The target was an ATP-cone domain-containing protein from an unclassified Clostridium, and the sequence used may represent only one of its domains. The site was largely helical, combining a groove lined with aromatic residues and a long helix bearing both hydrophobic and charged side chains.

Target sequence: MLHVVKRDGRLTEFNSIKITNAIKKASIEIGYELKESEIFQLTQRVIENIEDINTEKISVEEIQNMVEKVLLENQFMEVGLAYSNYRKERTKIREIKSELMSAIEKIGVETDRDNGVTSYC

Starting binder, a 94-residue minibinder: DNEDLGFNPRAAFIYDVKLSAFFINIIGILLARLERKAKGNGEAEKKVEEYKAERARLKREYEEKRKDENAPFLPLFEQIRSLILRIIALIEAL

Modelled complex:
């Protein structure tokens, strides 16, 4: 059974519906509605690429790389670019969050329930 | 947050609104700490006032961006990052 390694290290079962939903939402975002048959075909191509790796575990990043590749290669470049740009932005924001959370912890800032942050030390 | 396989701009927007508000609040807490350490140091007190004005500008930008689900939040986060790191550096220098 194929498992997905989340960014926090948790394992979940692979669910192709998430791939289908990601492709559909990316097309809607740019105002280019894919037909259900096109979404299904693209999803199947992603699944085939995953199966060709022949692994028991696959990371979220590896799956997203394949979704991006399939979109860019299969005449859906605008949808693929939207997906790619979304990924890049989310990655940069995660990096900023991680850096800042580390910096504020190091200088002794802590959160509380009411406003999410307190200061001490 | 948006760690899974999906493409979910609405969830990302909601998350970014909350996260940017959180960091803007942290800037306020850091400024209070910096102001205490800067007391009696004219150059540091000038910086405190400069950083307070920057926070107020970021807060206004945040209020505009939160009204528009299509607004890009990355530029706001880059400015928040810059201000937080500069405040921390000055706190540690004093």
């Amino acid at each position: 059974m194929l498992h997905v390694v989340k960014r926090d290290g948790r394992l979940t079962e692979f669910n192709s519906i998430k791939i289908t939903n990601a492709i559909k939402k990316a097309s809607i975002e740019i105002g280019y509605e894919l037909k259900e048959s096109e979404i299904f075909q693209l999803t199947q191509r992603v699944i085939e690429n995953i199966e060709d790796i022949n692994t028991e575990k696959i990371s979220v990043e590896e799956i997203q790389n394949m979704v991006e590749k399939v979109l860019l290669e299969n005449q859906f470049m605008e949808v693929g670019l939207a997906y790619s740009n979304y990924r890049k932005e989310r990655t940069k924001i995660r990096e900023i969050k991680s850096e800042l959370m580390s910096a504020i912890e190091k200088i002794g800032v802590e959160t509380d329930r009411d406003n999410g942050v307190t200061s001490y030390c | 947050d948006n760690e899974d396989l999906g493409f979910n701009p609405r969830a990302a927007f909601i998350y970014d609104v909350k996260l940017s508000a959180f960091f803007i609040n942290i800037i306020g807490i850091l400024l209070a700490r910096l102001e205490r350490k800067a007391k009696g140091n004219g150059e540091a007190e000038k910086k405190v006032e400069e950083y307070k004005a920057e926070r107020a500008r970021l807060k206004r930008e945040y209020e505009e961006k939160r009204k528009d689900e299509n607004a890009p939040f990355l530029p706001l986060f880059e400015q928040i990052r810059s201000l937080i790191l500069r405040i921390i550096a000055l706190i540690e220098a004093l």

The binder's N-terminal loop lay against target K18, A22, Y83 and Y86, while its first and third helices covered the target from E89 to I107. All structures and outcomes were predicted by computer, and no binding was measured. Each mutant was made from the best design so far and compared with it.

## Mutant 1: F23L

Binder F23, in the first helix, packed against target K97, L100 and M101. The leucine mutant ranked about the same and was not kept. L23 reached only target L100, suggesting that the ring's wider coverage was dispensable.

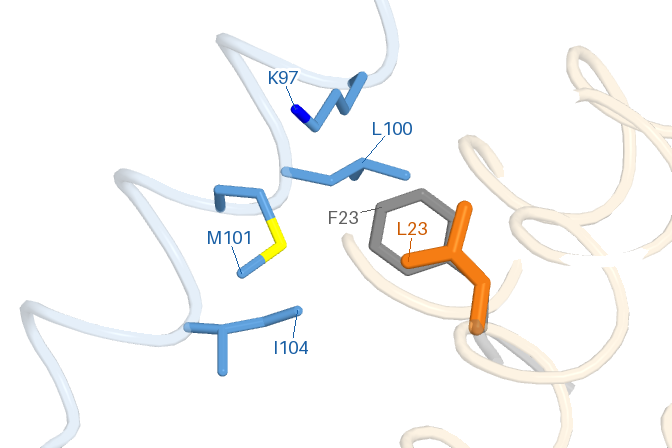
F23L beside target K97, L100, M101 and I104, with the old side chain gray, the new one orange and target residues blue. The close-ups each come from a single predicted structure, whose polar contacts are dashed; some don't hold up in repeat predictions, and the text doesn't count them.

## Mutant 2: N70M + R81Q

Binder N70, in a loop, grazed target E29, while R81, in the third helix, lay against target I96, E99 and L100 and formed a salt bridge with E99. Predicted binding was essentially unchanged. M70 remained peripheral. Q81 touched the same residues and hydrogen-bonded to E99, which may have substituted for the charge pair.

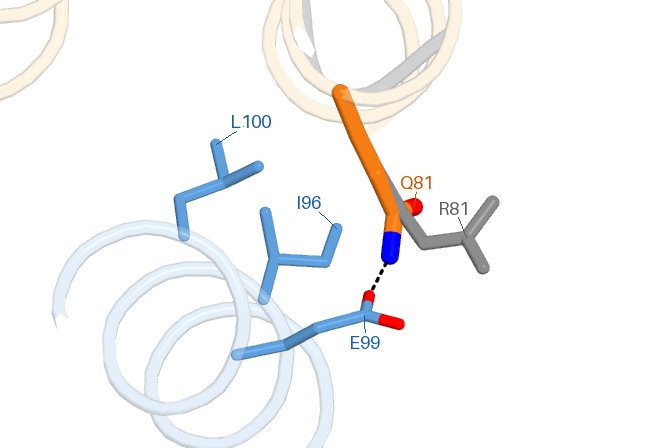
R81Q with target I96, E99 and L100.

## Mutant 3: F22D + F23H

Binder F22 rested on target M101 and T111, next to F23 on target K97, L100 and M101. Replacing both left the ranking about level. D22 had no stable contact and H23 touched only target L100. Neither phenylalanine appeared essential, although new contacts between binder R33 and target T111 may have compensated.

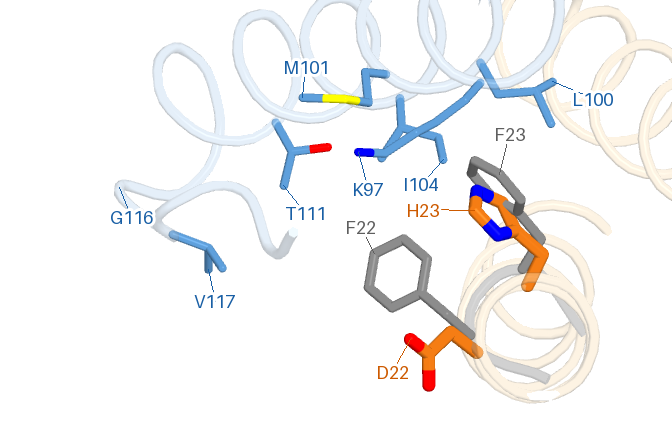
F22D and F23H near target K97, L100, M101 and T111.

## Mutant 4: D4Y + F22R

Binder D4, in the N-terminal loop, touched target K6 and made a backbone hydrogen bond to target Q64, and F22 lay on target M101 and T111. The mutant was predicted to bind about equally well. Y4 spread across target V4, T12, K18 and V60, while R22 kept M101 and bonded to the target's D112 backbone. Losses elsewhere, including binder L5 against target V60, may have offset these gains.

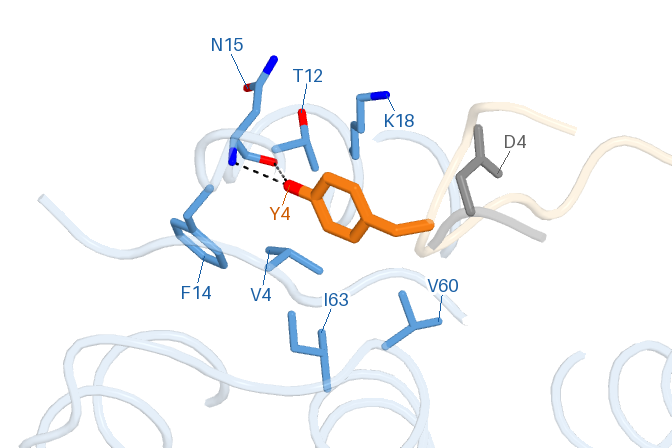
D4Y among target V4, T12, N15, K18 and V60.

## Mutant 5: L19W

Binder L19, in the first helix, packed on target K97. Tryptophan made no clear difference to the ranking. The larger ring still engaged only K97, so its extra surface apparently went unused.

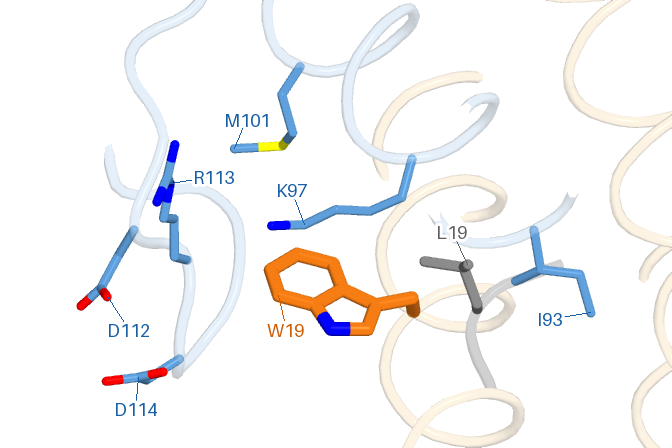
L19W near target I93, K97 and M101.

## Mutant 6: F7L + I29T

Binder F7, in the N-terminal loop, filled the groove formed by target A22, K25, A26, E29, Y83 and Y86, whereas I29, in the first helix, had no lasting contact. The pair ranked on a par with the best design so far. L7 moved to target I63 and Q64, and T29 brushed target V109. The loop formed new backbone hydrogen bonds to target Y83 and Y86, suggesting that it could adopt a comparable alternative arrangement.

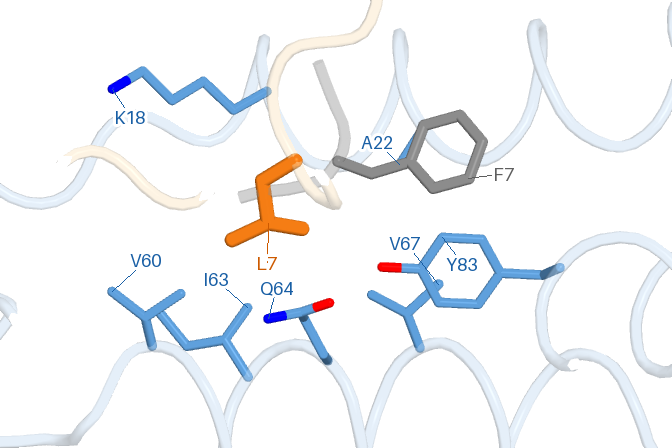
F7L near target I63, Q64 and Y83, with the old binder laid onto the new pose.

## Mutant 7: F7W + P72N

Binder F7 occupied the groove beside target Y83 and Y86, and P72, in the loop before the third helix, only skimmed target E89. Predicted binding again changed little. W7 stayed in the groove, exchanging target A22 for A82, and N72 remained marginal. A larger ring seemed to offer no advantage.

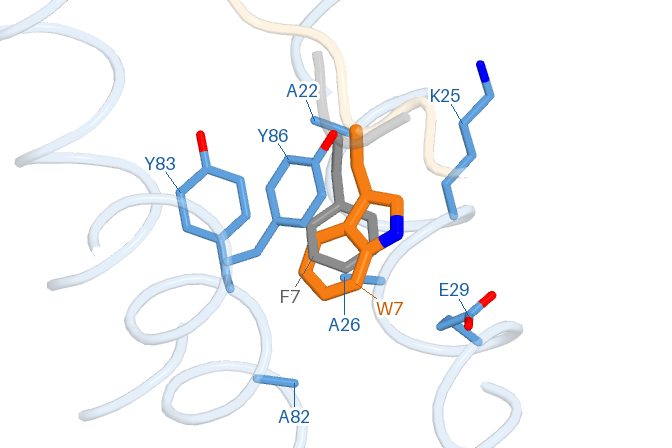
F7W with target A22, K25, A26, E29, A82, Y83 and Y86.

## Mutant 8: F7P

Proline replaced binder F7, whose ring spanned the groove from target A22 to Y86. The mutation was predicted to strengthen binding and was carried forward. P7 kept target K25, A26, E29, Y83 and Y86, and binder L5 gained a backbone hydrogen bond to target Q64, although several packing contacts disappeared. Because proline restricts backbone rotation, it may have held the loop in a suitable shape while still presenting a nonpolar ring to the groove.

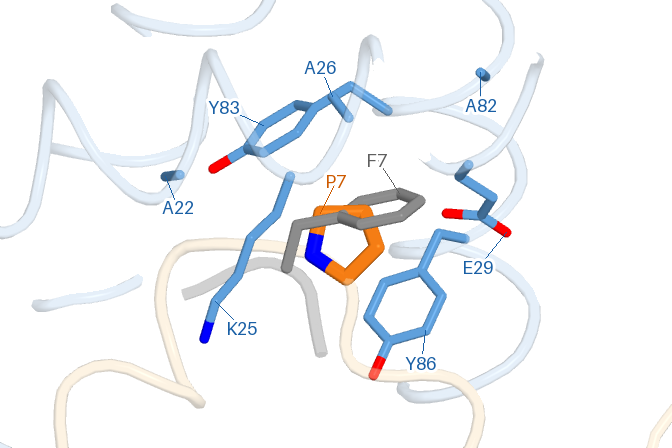
F7P with target A22, K25, A26, E29, Y83 and Y86.

## Mutant 9: R33K

Binder R33, in the first helix, hydrogen-bonded to the backbone of target I107. The lysine mutant held about the same rank. K33 scarcely reached I107, implying that this bond contributed little.

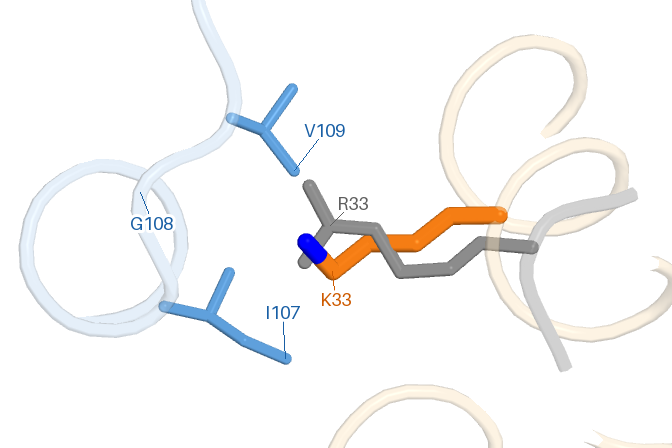
R33K beside target I107, G108 and V109.

## Mutant 10: E3Y + P72K

Binder E3, in the N-terminal loop, lay on target Y120, and P72 made only glancing contact with target E89. This mutant ranked higher and became the best design so far. Y3 packed against target V4, K6, T12, K18 and V60, with a backbone hydrogen bond to K18, while K72 formed a salt bridge with target E89. A tyrosine ring suits such a patch of valines and lysine methylenes, and lysine complements glutamate, but the pair did not reveal each mutation's share.

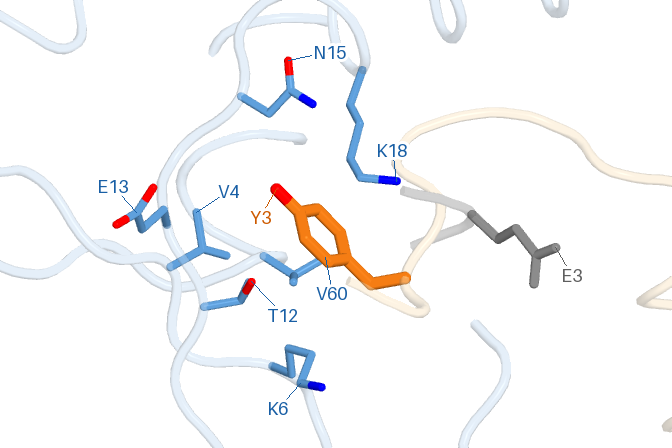
E3Y among target V4, K6, T12, K18 and V60, with the old binder laid onto the new pose.

## Mutant 11: I26V

Binder I26, in the first helix, packed on target I104. Shortening it to valine was predicted to weaken binding. V26 still touched I104, but with one carbon fewer it probably filled this hydrophobic contact less snugly.

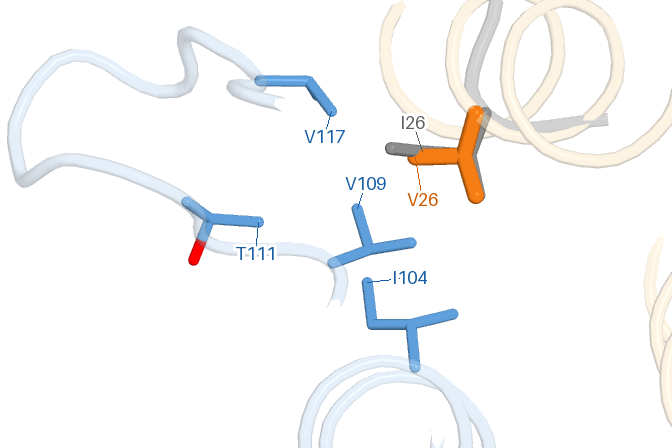
I26V near target I104, V109, T111 and V117.

## Mutant 12: K18L

Binder K18, in the first helix, sat at the interface edge, just reaching target G116. The leucine mutant ranked lower. L18 gained packing on target Y120, while binder Y3 lost target K6 and bonded to the target's N15 backbone. These contacts did not clearly explain the decline.

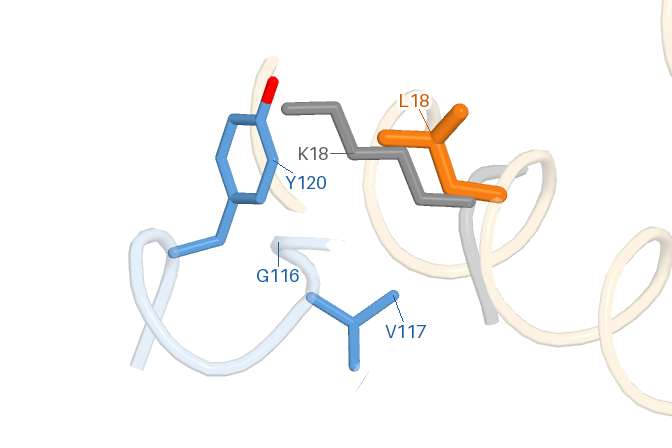
Binder K18L beside target G116, V117 and Y120.

## Mutant 13: L5I + K18V

Binder L5 packed on target K18, I19 and I63, with backbone hydrogen bonds to target Q64 and Y83, and binder K18 grazed target G116. The mutant was predicted to bind worse. I5 kept both bonds but traded target I19 for A22, and V18 packed on target Y120. Either mutation could have been responsible, although the result echoed the previous hydrophobic replacement of binder K18.

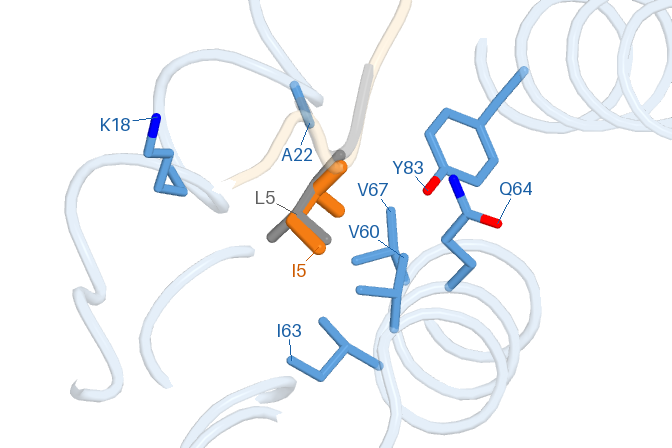
L5I among target K18, A22, I63, Q64 and Y83.

## Mutant 14: Y3R + G6E

Binder Y3 covered the patch around target V4, K18 and V60, while G6 lightly touched target A22, Y83 and Y86. Together the mutations were predicted to weaken binding. R3 lost the tyrosine's packing and placed a positive charge near target K18. E6 gained a salt bridge to target K25 and a hydrogen bond to target N21, but binder L5 lost its bond to target Q64. Lost packing, repulsion and reduced backbone freedom were all plausible causes.

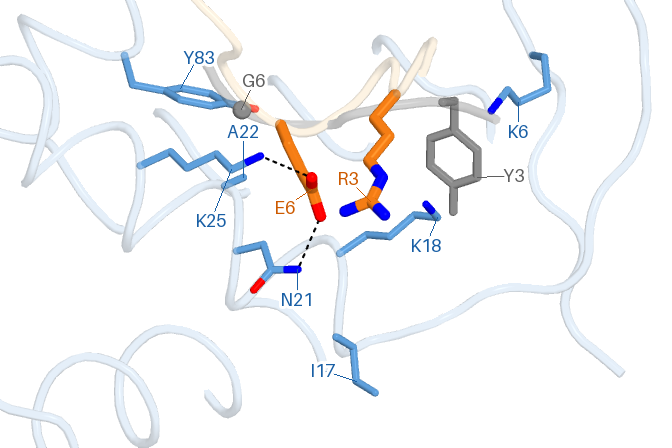
Y3R and G6E near target K6, K18, N21, A22 and K25.

## Mutant 15: D1E + A12V

Binder D1 formed a salt bridge with target K18, and A12, in the first helix, lay at the fringe of target R90 and Y120. The combination ranked lower. E1 lost the bridge and only brushed target K6, while V12 packed on target R90 and C121. The missing charge pair may have outweighed the added packing, though valine also favors helices less than alanine does.

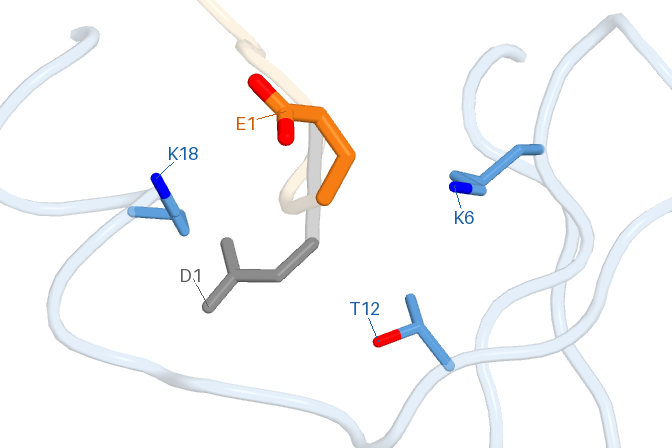
D1E near target K6, T12 and K18.

## Mutant 16: F23Y

Binder F23 now lay across target K97, L100, M101 and I104. Adding a hydroxyl left predicted binding much as it was. Y23 kept that packing and hydrogen-bonded to the target's K97 backbone, consistent with the tolerance seen earlier at this position.

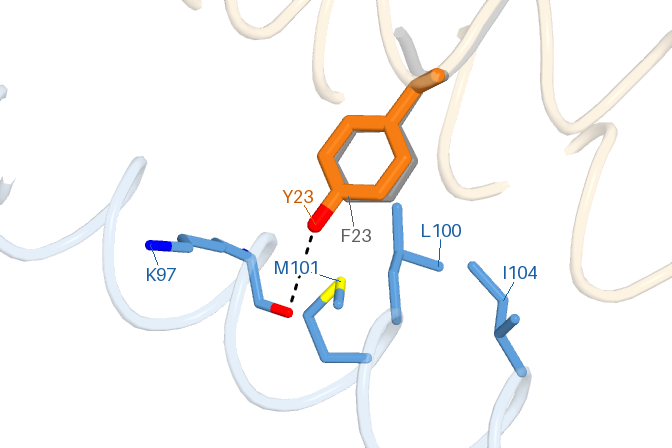
F23Y with target K97, L100, M101 and I104.

## Mutant 17: D1E + A11V

Binder D1 paired with target K18, and A11, in the first helix, packed on target Y120. This mutant was predicted to bind far worse. E1 paired with target R7 instead, V11 made no stable contact, and binder L5 lost target K18 and I19. The steeper drop than with D1E + A12V suggested that valine fitted poorly at position 11, although it was not tested alone.

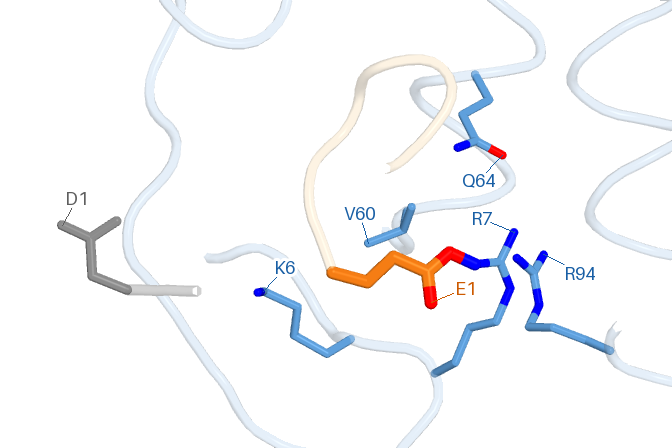
D1E near target K6 and R7, with the old binder laid onto the new pose.

## Mutant 18: L5Q + I88L

Binder L5 lay on target K18, I19 and I63 with its backbone bonded to target Q64 and Y83, while I88, in the third helix, packed on target A103 and I107. The mutant ranked far lower. Q5 retained only target K18 and lost both bonds, and binder Y3 lost target T12 and V60. L88 kept its partners, although binder I91 left target I107. A polar amide in a hydrophobic pocket was the likelier cause, but neither mutation was isolated.

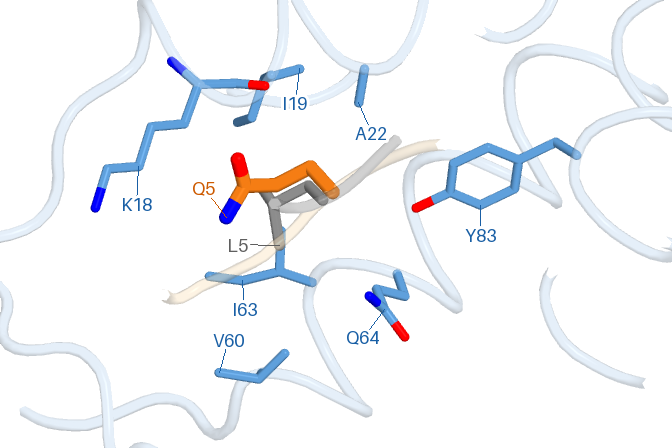
L5Q among target K18, I19, I63, Q64 and Y83.

## Mutant 19: Y3A

Binder Y3 packed on target V4, K6, T12, K18 and V60. Truncating it to alanine was predicted to weaken binding. A3 retained only slight contact with target K6. With binder K72 still present, this single mutation indicated that the tyrosine itself contributed, probably by covering the patch.

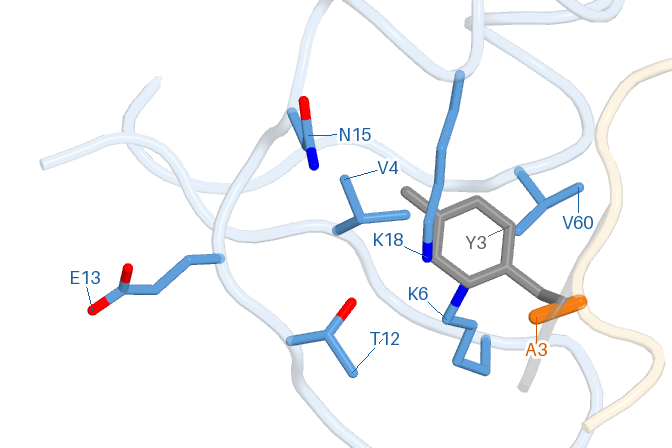
Y3A with target V4, K6, T12, K18 and V60.

## What the predictions favored

The best design overall was mutant 10, carrying E3Y + F7P + P72K. It ranked far higher than the starting binder and had a confidently predicted interface.

Final sequence: DNYDLGPNPRAAFIYDVKLSAFFINIIGILLARLERKAKGNGEAEKKVEEYKAERARLKREYEEKRKDENAKFLPLFEQIRSLILRIIALIEAL

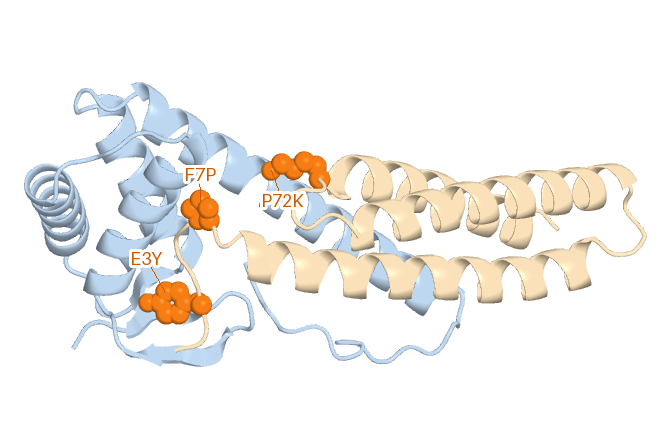
The final complex, with the target pale blue, the binder pale orange and side chains that differ from the start as orange spheres.

The predictions favored a well-anchored N-terminal loop on the binder: tyrosine at position 3 over target V4, T12, K18 and V60, leucine at 5 against target I19 and I63, and proline at 7 beside target Y83 and Y86. Paired mutations gave less certain support to binder D1 opposite target K18, a small residue at 11 against target Y120, and K72 opposite target E89.

Along the helices, isoleucine was preferred to valine at binder position 26, against target I104. Binder F77, I84, L85, I88 and I91 formed a hydrophobic strip along target I93 to I107, although it was largely untested. Binder positions 19, 22, 23, 33 and 81 tolerated the substitutions tried, without predicted gain.

The predictions argued against shrinking binder Y3 or I26 and against a hydrophobic replacement for binder K18. With less certainty, they also disfavored a positive charge at binder position 3, a polar side chain at 5 and a bulkier one at 11.